Designing a minibinder for a Marinomonas histidine triad superfamily protein

Target sequence: MFELNPALDRDSVLVGHFSLCQLRIINDAQFPWFVLVPQRNNITEIYQLVEEDRQQLMTESCLLAETLHDAFSATKLNIAALGNQVPQLHVHHIVRYKTDPCWPGPIWGGFDAIPYEKENLAGILQKVQSLLSDDLTLPSDEAELYY

Starting binder sequence: GRRRRFADFDPDDPEAREVLRRFSDVSDNIEKFLNFGGRFLDNFEITQVGLRIIREIKEGDEEEVAEVLEMLFEVLDENDIDPDVVIAVLRRLQ

Predicted starting complex, target first:
């Protein structure tokens, strides 16, 4: 059984499931900030995935990135796996604008998170879920959607 | 008529002053601005610039406030959004 790290579970909301990864949105209303979490236990680095999963991760990352770029009119995407605080492998996908408060630096460590208001989060989830409807399996109950 | 803000930004223009006043009125509640204002504007870029304005007002840096306010008007023009929409949203947050 795949086990999500408690900090990721606490700080993000499930958007849906690709074939390999969970797609989650980071609960910080300041940035359109998503993570892909490959559903494999005991993986902290990309090289630890078997070859087929590494290929699948790249496929899912590229699909997500293109979708986010178009959906949010991105200036840039920042895509990175860090893991210094939460070692479980998760790949950030962050929409960046020249006007955002951290530009041109990374967003990590810039500001404390400001949680989404419930209706705003629901709107963003519905937008992304709709655009990825052919590729995501959506959460099956309310607890998963708003957790 | 709609005025072109990019080429001739004037921070003393009555419309610019009204926008700034409305941001000042909500500046003590960044969370309220970000969540409710973001919902009405449905534009992360505009919301993020507004957040920068609020933060600079709190820091008391008048030159930076004017600079970021100019950035807001440029972004509004690029997105074909009337500053009166921003004013209306901010009034509702008060």
């Amino acid at each position: 059984m795949f086990e999500l790290n408690p900090a990721l579970d606490r700080d993000s909301v499930l958007v849906g499931h690709f074939s390999l990864c969970q797609l989650r949105i980071i609960n910080d209303a300041q940035f359109p900030w998503f993570v892909l979490v490959p559903q494999r236990n005991n993986i902290t680095e990309i090289y630890q995935l078997v070859e087929e999963d590494r290929q699948q991760l790249m496929t899912e990352s590229c699909l997500l990135a293109e979708t986010l770029h178009d959906a949010f009119s991105a200036t840039k995407l920042n895509i990175a796996a860090l893991g210094n605080q939460v070692p479980q492998l998760h790949v950030h996908h962050i929409v960046r604008y020249k006007t955002d408060p951290c530009w041109p630096g990374p967003i990590w460590g810039g500001f404390d998170a400001i949680p989404y208001e419930k209706e705003n989060l629901a709107g963003i989830l519905q937008k992304v879920q709709s655009l990825l409807s052919d590729d995501l399996t959506l959460p099956s109950d309310e607890a998963e959607l708003y957790y | 008529g709609r005025r072109r803000r990019f080429a001739d930004f004037d921070p003393d223009d009555p419309e610019a002053r009204e926008v700034l006043r409305r941001f000042s009125d909500v500046s003590d509640n960044i969370e309220k601005f970000l969540n409710f204002g973001g919902r009405f504007l449905d534009n992360f870029e505009i919301t993020q610039v507004g957040l920068r304005i609020i933060r600079e007002i709190k820091e008391g840096d008048e030159e930076e406030v004017a600079e970021v306010l100019e950035m807001l008007f440029e972004v509004l023009d690029e997105n074909d959004i009337d500053p009166d929409v921003v004013i209306a949203v901010l009034r509702r947050l008060q």

All structures and binding outcomes here come from prediction, and none has been measured.

Round 1. Problem: The baseline, meaning the best design so far, is at first the starting binder. If it acquires M71F, which way does predicted binding move? Solution: Sharply downward. M71, on the binder's helix 4, rests against the target's T99. With phenylalanine there, the binder has no reliable placement on the target, so its new contacts cannot be read. A rigid ring may fit poorly where a flexible methionine can adapt.

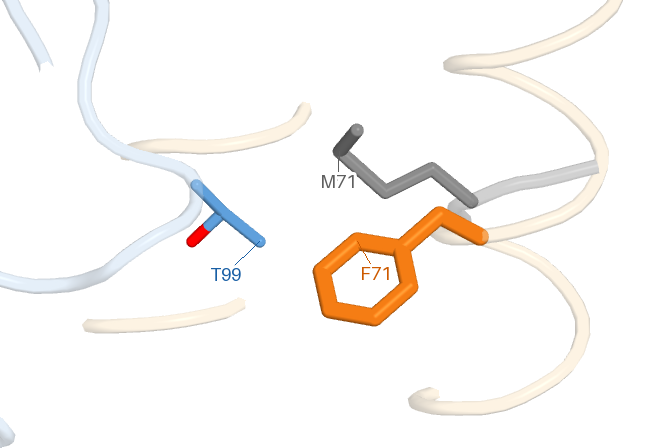
M71F beside the target's T99, with the old side chain in gray, the new one in orange and the target in blue. Dashes in these pictures mark polar contacts in a single prediction; the text goes by what most predictions agree on, which may be fewer bonds.

Round 2. Problem: Assume R39S is introduced. Is binding predicted to drop? Solution: Yes, it is predicted to drop. R39, on binder helix 2, forms salt bridges with the target's E117 and E119, while the serine variant's position on the target is uncertain. Serine is short and neutral, so the loss of charge pairing with this acidic patch is a plausible cause.

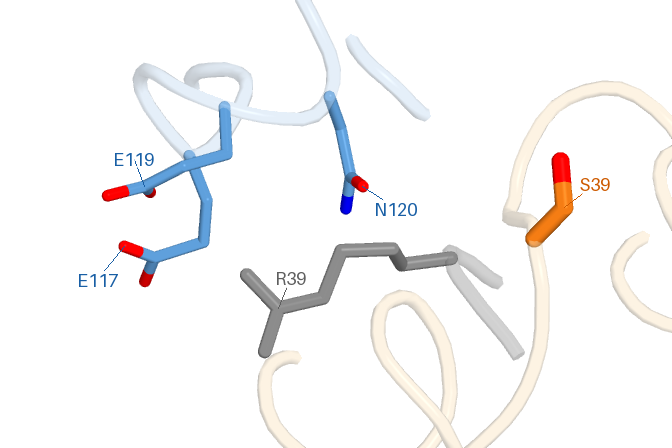
R39S with the target's E117, E119 and N120.

Round 3. Problem: Is the R52M variant modelled as a weaker or stronger partner? Solution: Much weaker, the prediction says. From binder helix 3, R52 hydrogen bonds to the backbone of the target's T99 and lies against its P101. The variant yields no trustworthy complex. Methionine mimics arginine's nonpolar stem but cannot donate a side-chain hydrogen bond, which suggests that the polar tip matters.

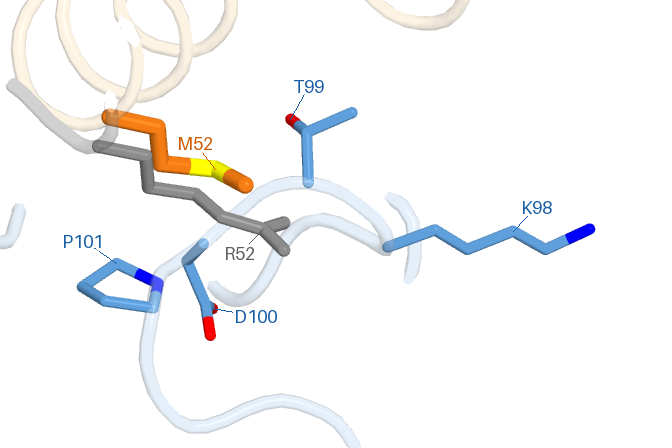
R52M with the target's K98, T99, D100 and P101.

Round 4. Problem: Imagine a binder that differs from the baseline only by G37A. How does its computed affinity compare? Solution: It is computed to be higher, and G37A joins the baseline. Neither glycine nor alanine here makes steady contact with the target, so contacts do not explain the gain. Alanine favors helices more than glycine does and may steady the binder's helix 2.

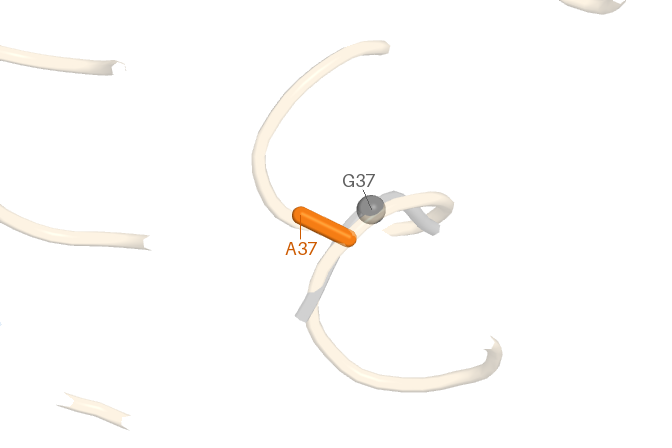
G37A, with no target residue near enough to draw.

Round 5. Problem: Explain whether F40E gains or loses predicted affinity against the baseline. Solution: It loses a great deal of predicted affinity. The binder's F40 has no lasting contact with the target, yet the glutamate variant cannot be placed with confidence. The effect may be indirect: replacing an aromatic ring with a charge could disturb how helix 2 packs within the binder.

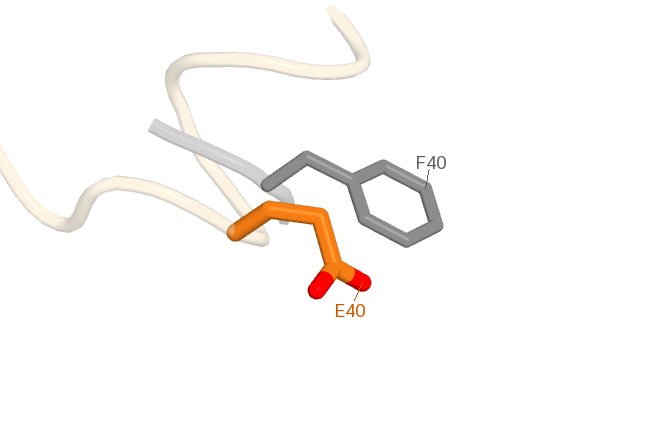
F40E laid onto the earlier design's pose, with no target residue near enough to draw.

Round 6. Problem: What is the expected outcome of R39K, F44W and Q48F together? Solution: Binding is expected to diminish greatly. In the baseline, R39 pairs with the target's E117 and E119, and F44 nestles among target residues including F31, P32, F72, Y97 and I124. The binder's Q48 hydrogen bonds to the target's T99 and the backbone of its Q30 and D100. No dependable arrangement emerges for the variant. Crowding by bulky rings and lost hydrogen bonds are both possible, but no single mutation can be blamed.

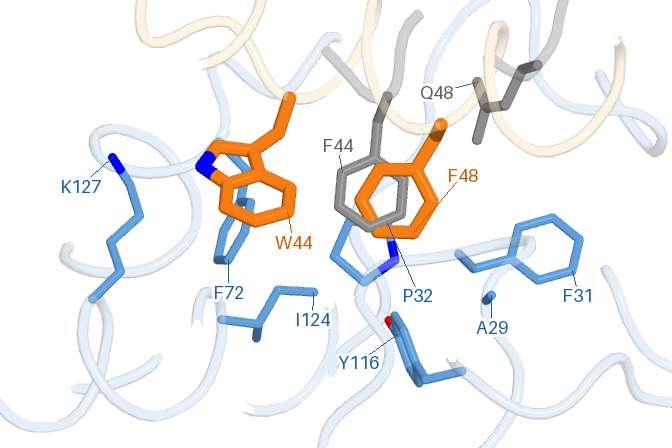
F44W and Q48F, with target residues including F31, P32, F72, Y116 and I124.

Round 7. Problem: If the baseline acquires F44M, in which direction does modelled binding move? Solution: Steeply downward. F44 projects from binder helix 3 into a largely hydrophobic pocket lined by the target's Q30, F31, P32, F72, Y97, Y116 and I124. Methionine leaves the binding mode unresolved. Since it too is nonpolar, the pocket probably favors the flat shape and aromatic character of phenylalanine.

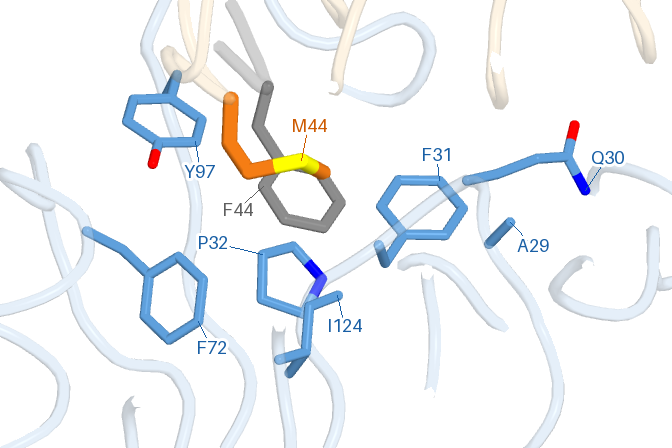
F44M among target residues including F31, P32, F72, Y97 and I124.

Round 8. Problem: Assume E31D is introduced. Is binding predicted to drop? Solution: No, it is predicted to stay about level, and the baseline keeps E31. This helix 2 glutamate leans on the target's I114, a contact the shorter aspartate does not sustain. Elsewhere, the binder's L34 gains a backbone hydrogen bond to target N120, while its L51 leaves target Q30. Either these changes offset one another, or touching I114 from position 31 matters little.

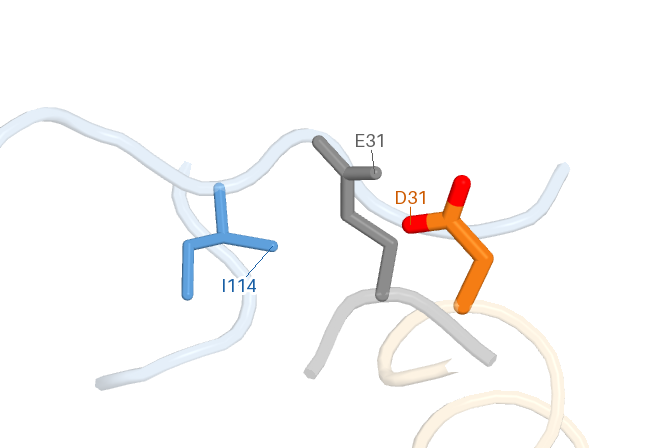
E31D beside the target's I114.

Round 9. Problem: Is the L34A variant predicted to be a weaker or stronger partner? Solution: It is modelled as much stronger, so the baseline now carries G37A and L34A. Alanine touches the target's I114 as leucine does, and the binder's I30 now reaches I114 too. The binder's N35 gains packing against target Y116 and bonds to target N120 through its side chain instead of its backbone. Binder R39 loses its salt bridge to target E119, and binder Q48 its hydrogen bond to target T99. The smaller side chain may let helix 2 sit more snugly against the target's loop.

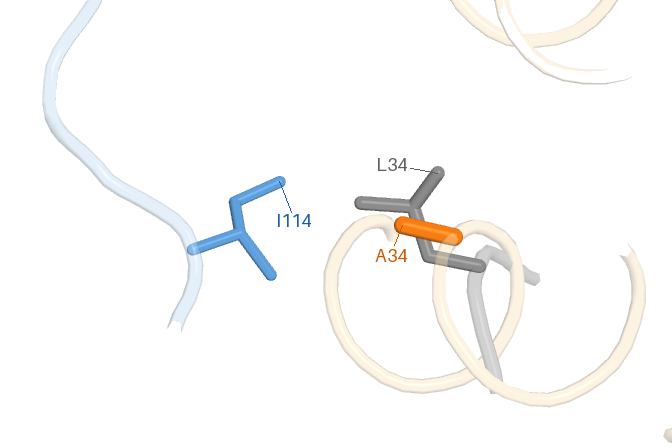
L34A beside the target's I114.

Round 10. Problem: Imagine the baseline altered only by R55Y. How does its predicted affinity compare? Solution: Predicted affinity is lower. R55, on binder helix 3, hydrogen bonds to the target's Q30 and lies against its F111, whereas tyrosine holds no steady contact in this variant. Binder Q48 also loses touch with target P101, although binder V49 meets target T99. In this setting, the flexible arginine seems better able to reach its partners.

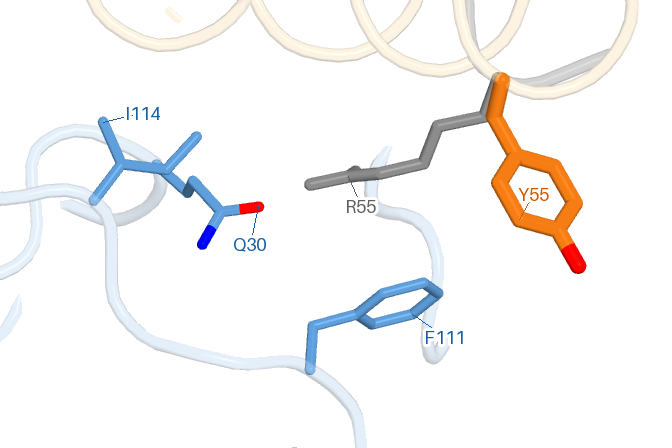
R55Y with the target's Q30, F111 and I114.

Round 11. Problem: Explain whether Q48N gains or loses computed affinity against the baseline. Solution: It suffers a large computed loss. Q48, on binder helix 3, hydrogen bonds to the backbone of target Q30 and touches the target's Y97, D100 and P101. Asparagine keeps all but the Y97 contact, while binder R39 regains its salt bridge to target E119 and binder V49 meets target T99. The shorter amide might hold its bond at some cost in fit, but such modest changes do not explain the size of the loss.

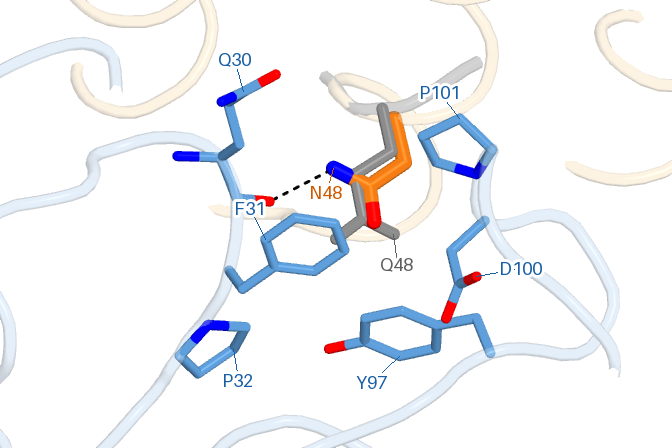
Q48N with target residues including Q30, Y97, D100 and P101.

Round 12. Problem: What is the expected binding outcome of Q48A? Solution: Diminished binding is expected, though less severely than with Q48N. Alanine cannot bond to the backbone of target Q30 and touches only target D100. The binder's E45 and R52 also lose their hydrogen bonds to target T99, while its F44 and V49 gain contact with target A29 and T99, respectively. Glutamine appears to support a polar network that the added packing does not fully replace.

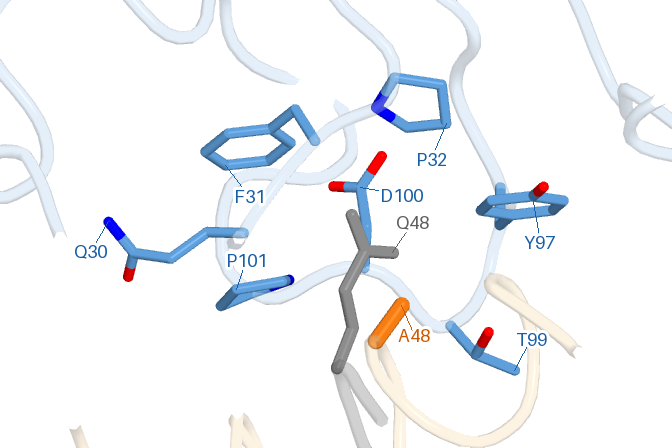
Q48A with target residues including Q30, Y97, T99 and D100.

Round 13. Problem: Suppose the baseline acquires E31A. Which way does predicted binding move? Solution: Far downward. The binder's E31 rests on target I114, which alanine only grazes. That alone is a poor explanation, because aspartate gives up the same contact in round 8 at no evident cost. The negative charge shared by glutamate and aspartate may be what counts, although the two rounds use different baselines.

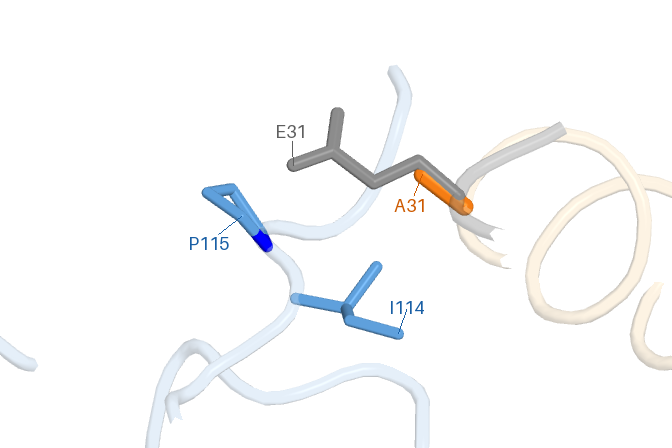
E31A with the target's I114 and P115.

Round 14. Problem: Assume E31N, Q48N and R52Q are introduced together. Is binding predicted to drop? Solution: Yes, a large drop is predicted. In the baseline, E31 touches target I114, while Q48 and R52 bond to the target's backbone at Q30 and T99. The variant has no credible placement to compare with these. Q48N is damaging alone and could suffice, so the cost of removing the charges at binder positions 31 and 52 remains unknown.

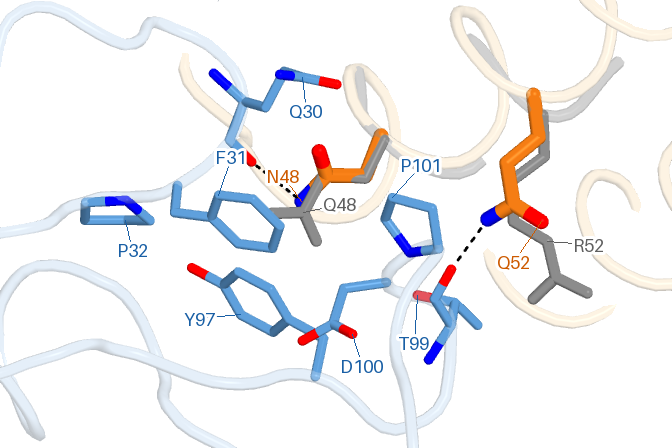
Q48N and R52Q, with target residues including Q30, Y97, T99 and P101.

Round 15. Problem: Is a variant with E45S, Q48Y and R52L modelled as a weaker or stronger partner? Solution: Far weaker, by prediction. All three positions lie on binder helix 3, facing the target loop from Y97 to P101. The binder's E45 hydrogen bonds to target T99, and its Q48 and R52 bond to target backbone. The new complex is too uncertain to interpret. Disrupting these polar contacts together is a likely cause, though the mutations' shares cannot be separated.

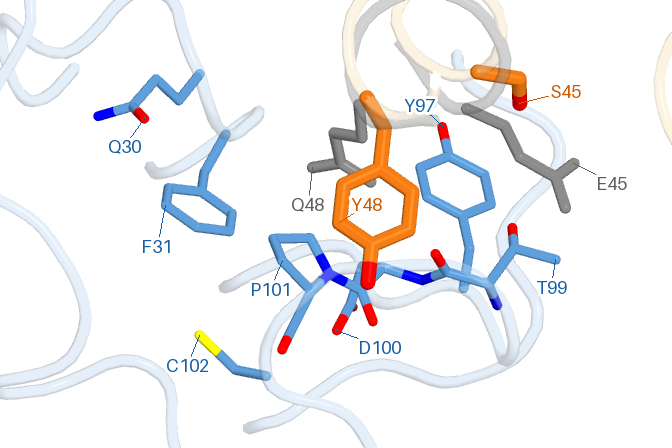
Q48Y and E45S laid onto the earlier design's pose, with target residues including Q30, Y97, T99 and D100.

Round 16. Problem: Imagine a version differing from the baseline only by N35H. How does its computed affinity compare? Solution: It is computed to be much lower. N35, on binder helix 2, hydrogen bonds to the target's N120 and the backbone of its P115 and E117, and also lies against its Y116 and E117. Histidine keeps the P115 bond and E117 packing, loses the E117 bond and Y116 contact, and bonds to N120 only through its own backbone. Binder I30 also leaves target I114, and binder D42 loses a salt bridge with target K127. The ring probably cannot reproduce the compact amide's geometry.

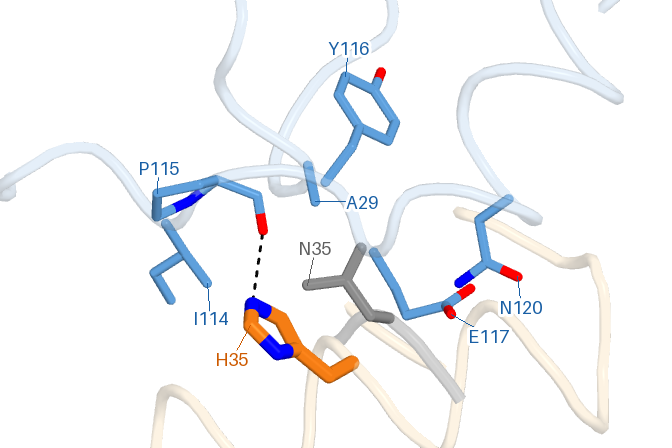
N35H with target residues including P115, Y116, E117 and N120.

Round 17. Problem: Explain whether combining G38H, Q48A and R55Y gains or loses predicted affinity. Solution: It gains predicted affinity, and all three mutations enter the baseline. Where the binder's G38 hardly reaches target N120, H38 rests against it and hydrogen bonds to the backbone of target A29. Binder A48 gives up glutamine's bond to target Q30 but still touches target Y97 and D100. Binder Y55 keeps arginine's links to target Q30 and F111 and adds P101. The binder's F44 gains target A29 and Y116, while its D42 loses the salt bridge to target K127. Since Q48A and R55Y each hurt alone, context evidently matters. H38 may compensate, or the small alanine may help tyrosine settle, but no variant isolates either effect.

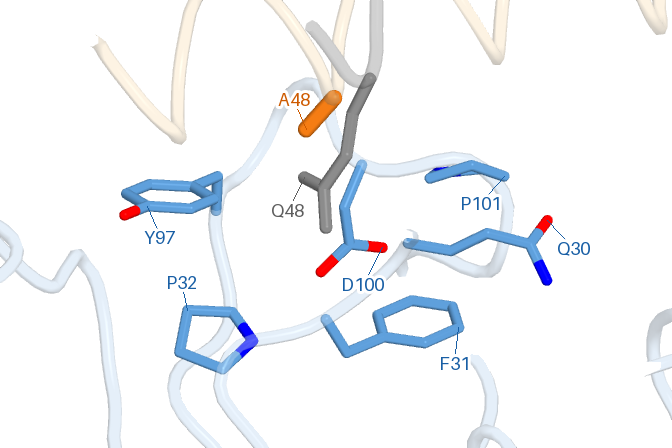
Q48A with target residues including Q30, Y97, D100 and P101.

The best design overall carries L34A, G37A, G38H, Q48A and R55Y. It is predicted to bind far better than the starting binder, and its interface is modelled with confidence.

Final binder sequence: GRRRRFADFDPDDPEAREVLRRFSDVSDNIEKFANFAHRFLDNFEITAVGLRIIYEIKEGDEEEVAEVLEMLFEVLDENDIDPDVVIAVLRRLQ

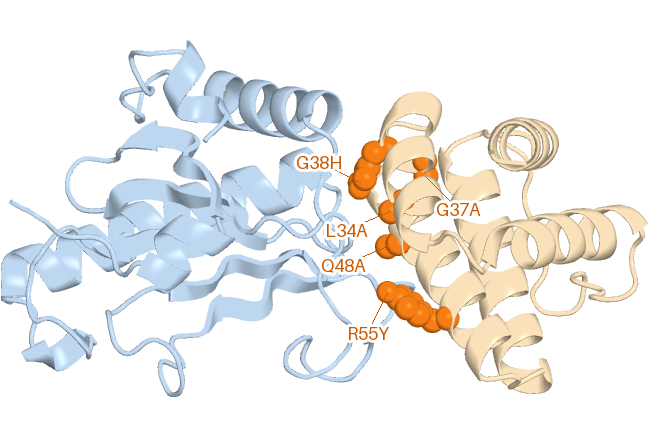
The whole final complex, with the target in pale blue, the binder in pale orange and side chains that differ from the start as orange spheres.

For this target, the predictions favor an aromatic anchor flanked by hydrogen bonds to exposed loop backbone. On binder helix 3, phenylalanine at 44 fills the pocket around the target's F31, P32, F72, Y97 and I124. Arginine at 52 supplies a long hydrogen bond donor, which in the final design reaches the backbone of target K98 and D100. On helix 4, a flexible methionine at 71 suits target T99.

On binder helix 2, the predictions favor asparagine at 35 for the target's P115, E117 and N120, a small alanine at 34 beside target I114, alanine at 37 and an acidic residue at 31. Arginine is preferred to serine at 39, though it is not among the final design's steady contacts. Histidine at 38, alanine at 48 and tyrosine at 55 are supported only as a set.

The predictions argue against methionine at binder position 44 or 52, histidine at 35, alanine at 31, glutamate at 40 and phenylalanine at 71. They also discourage shortening the binder's Q48, or introducing R55Y, as an isolated mutation.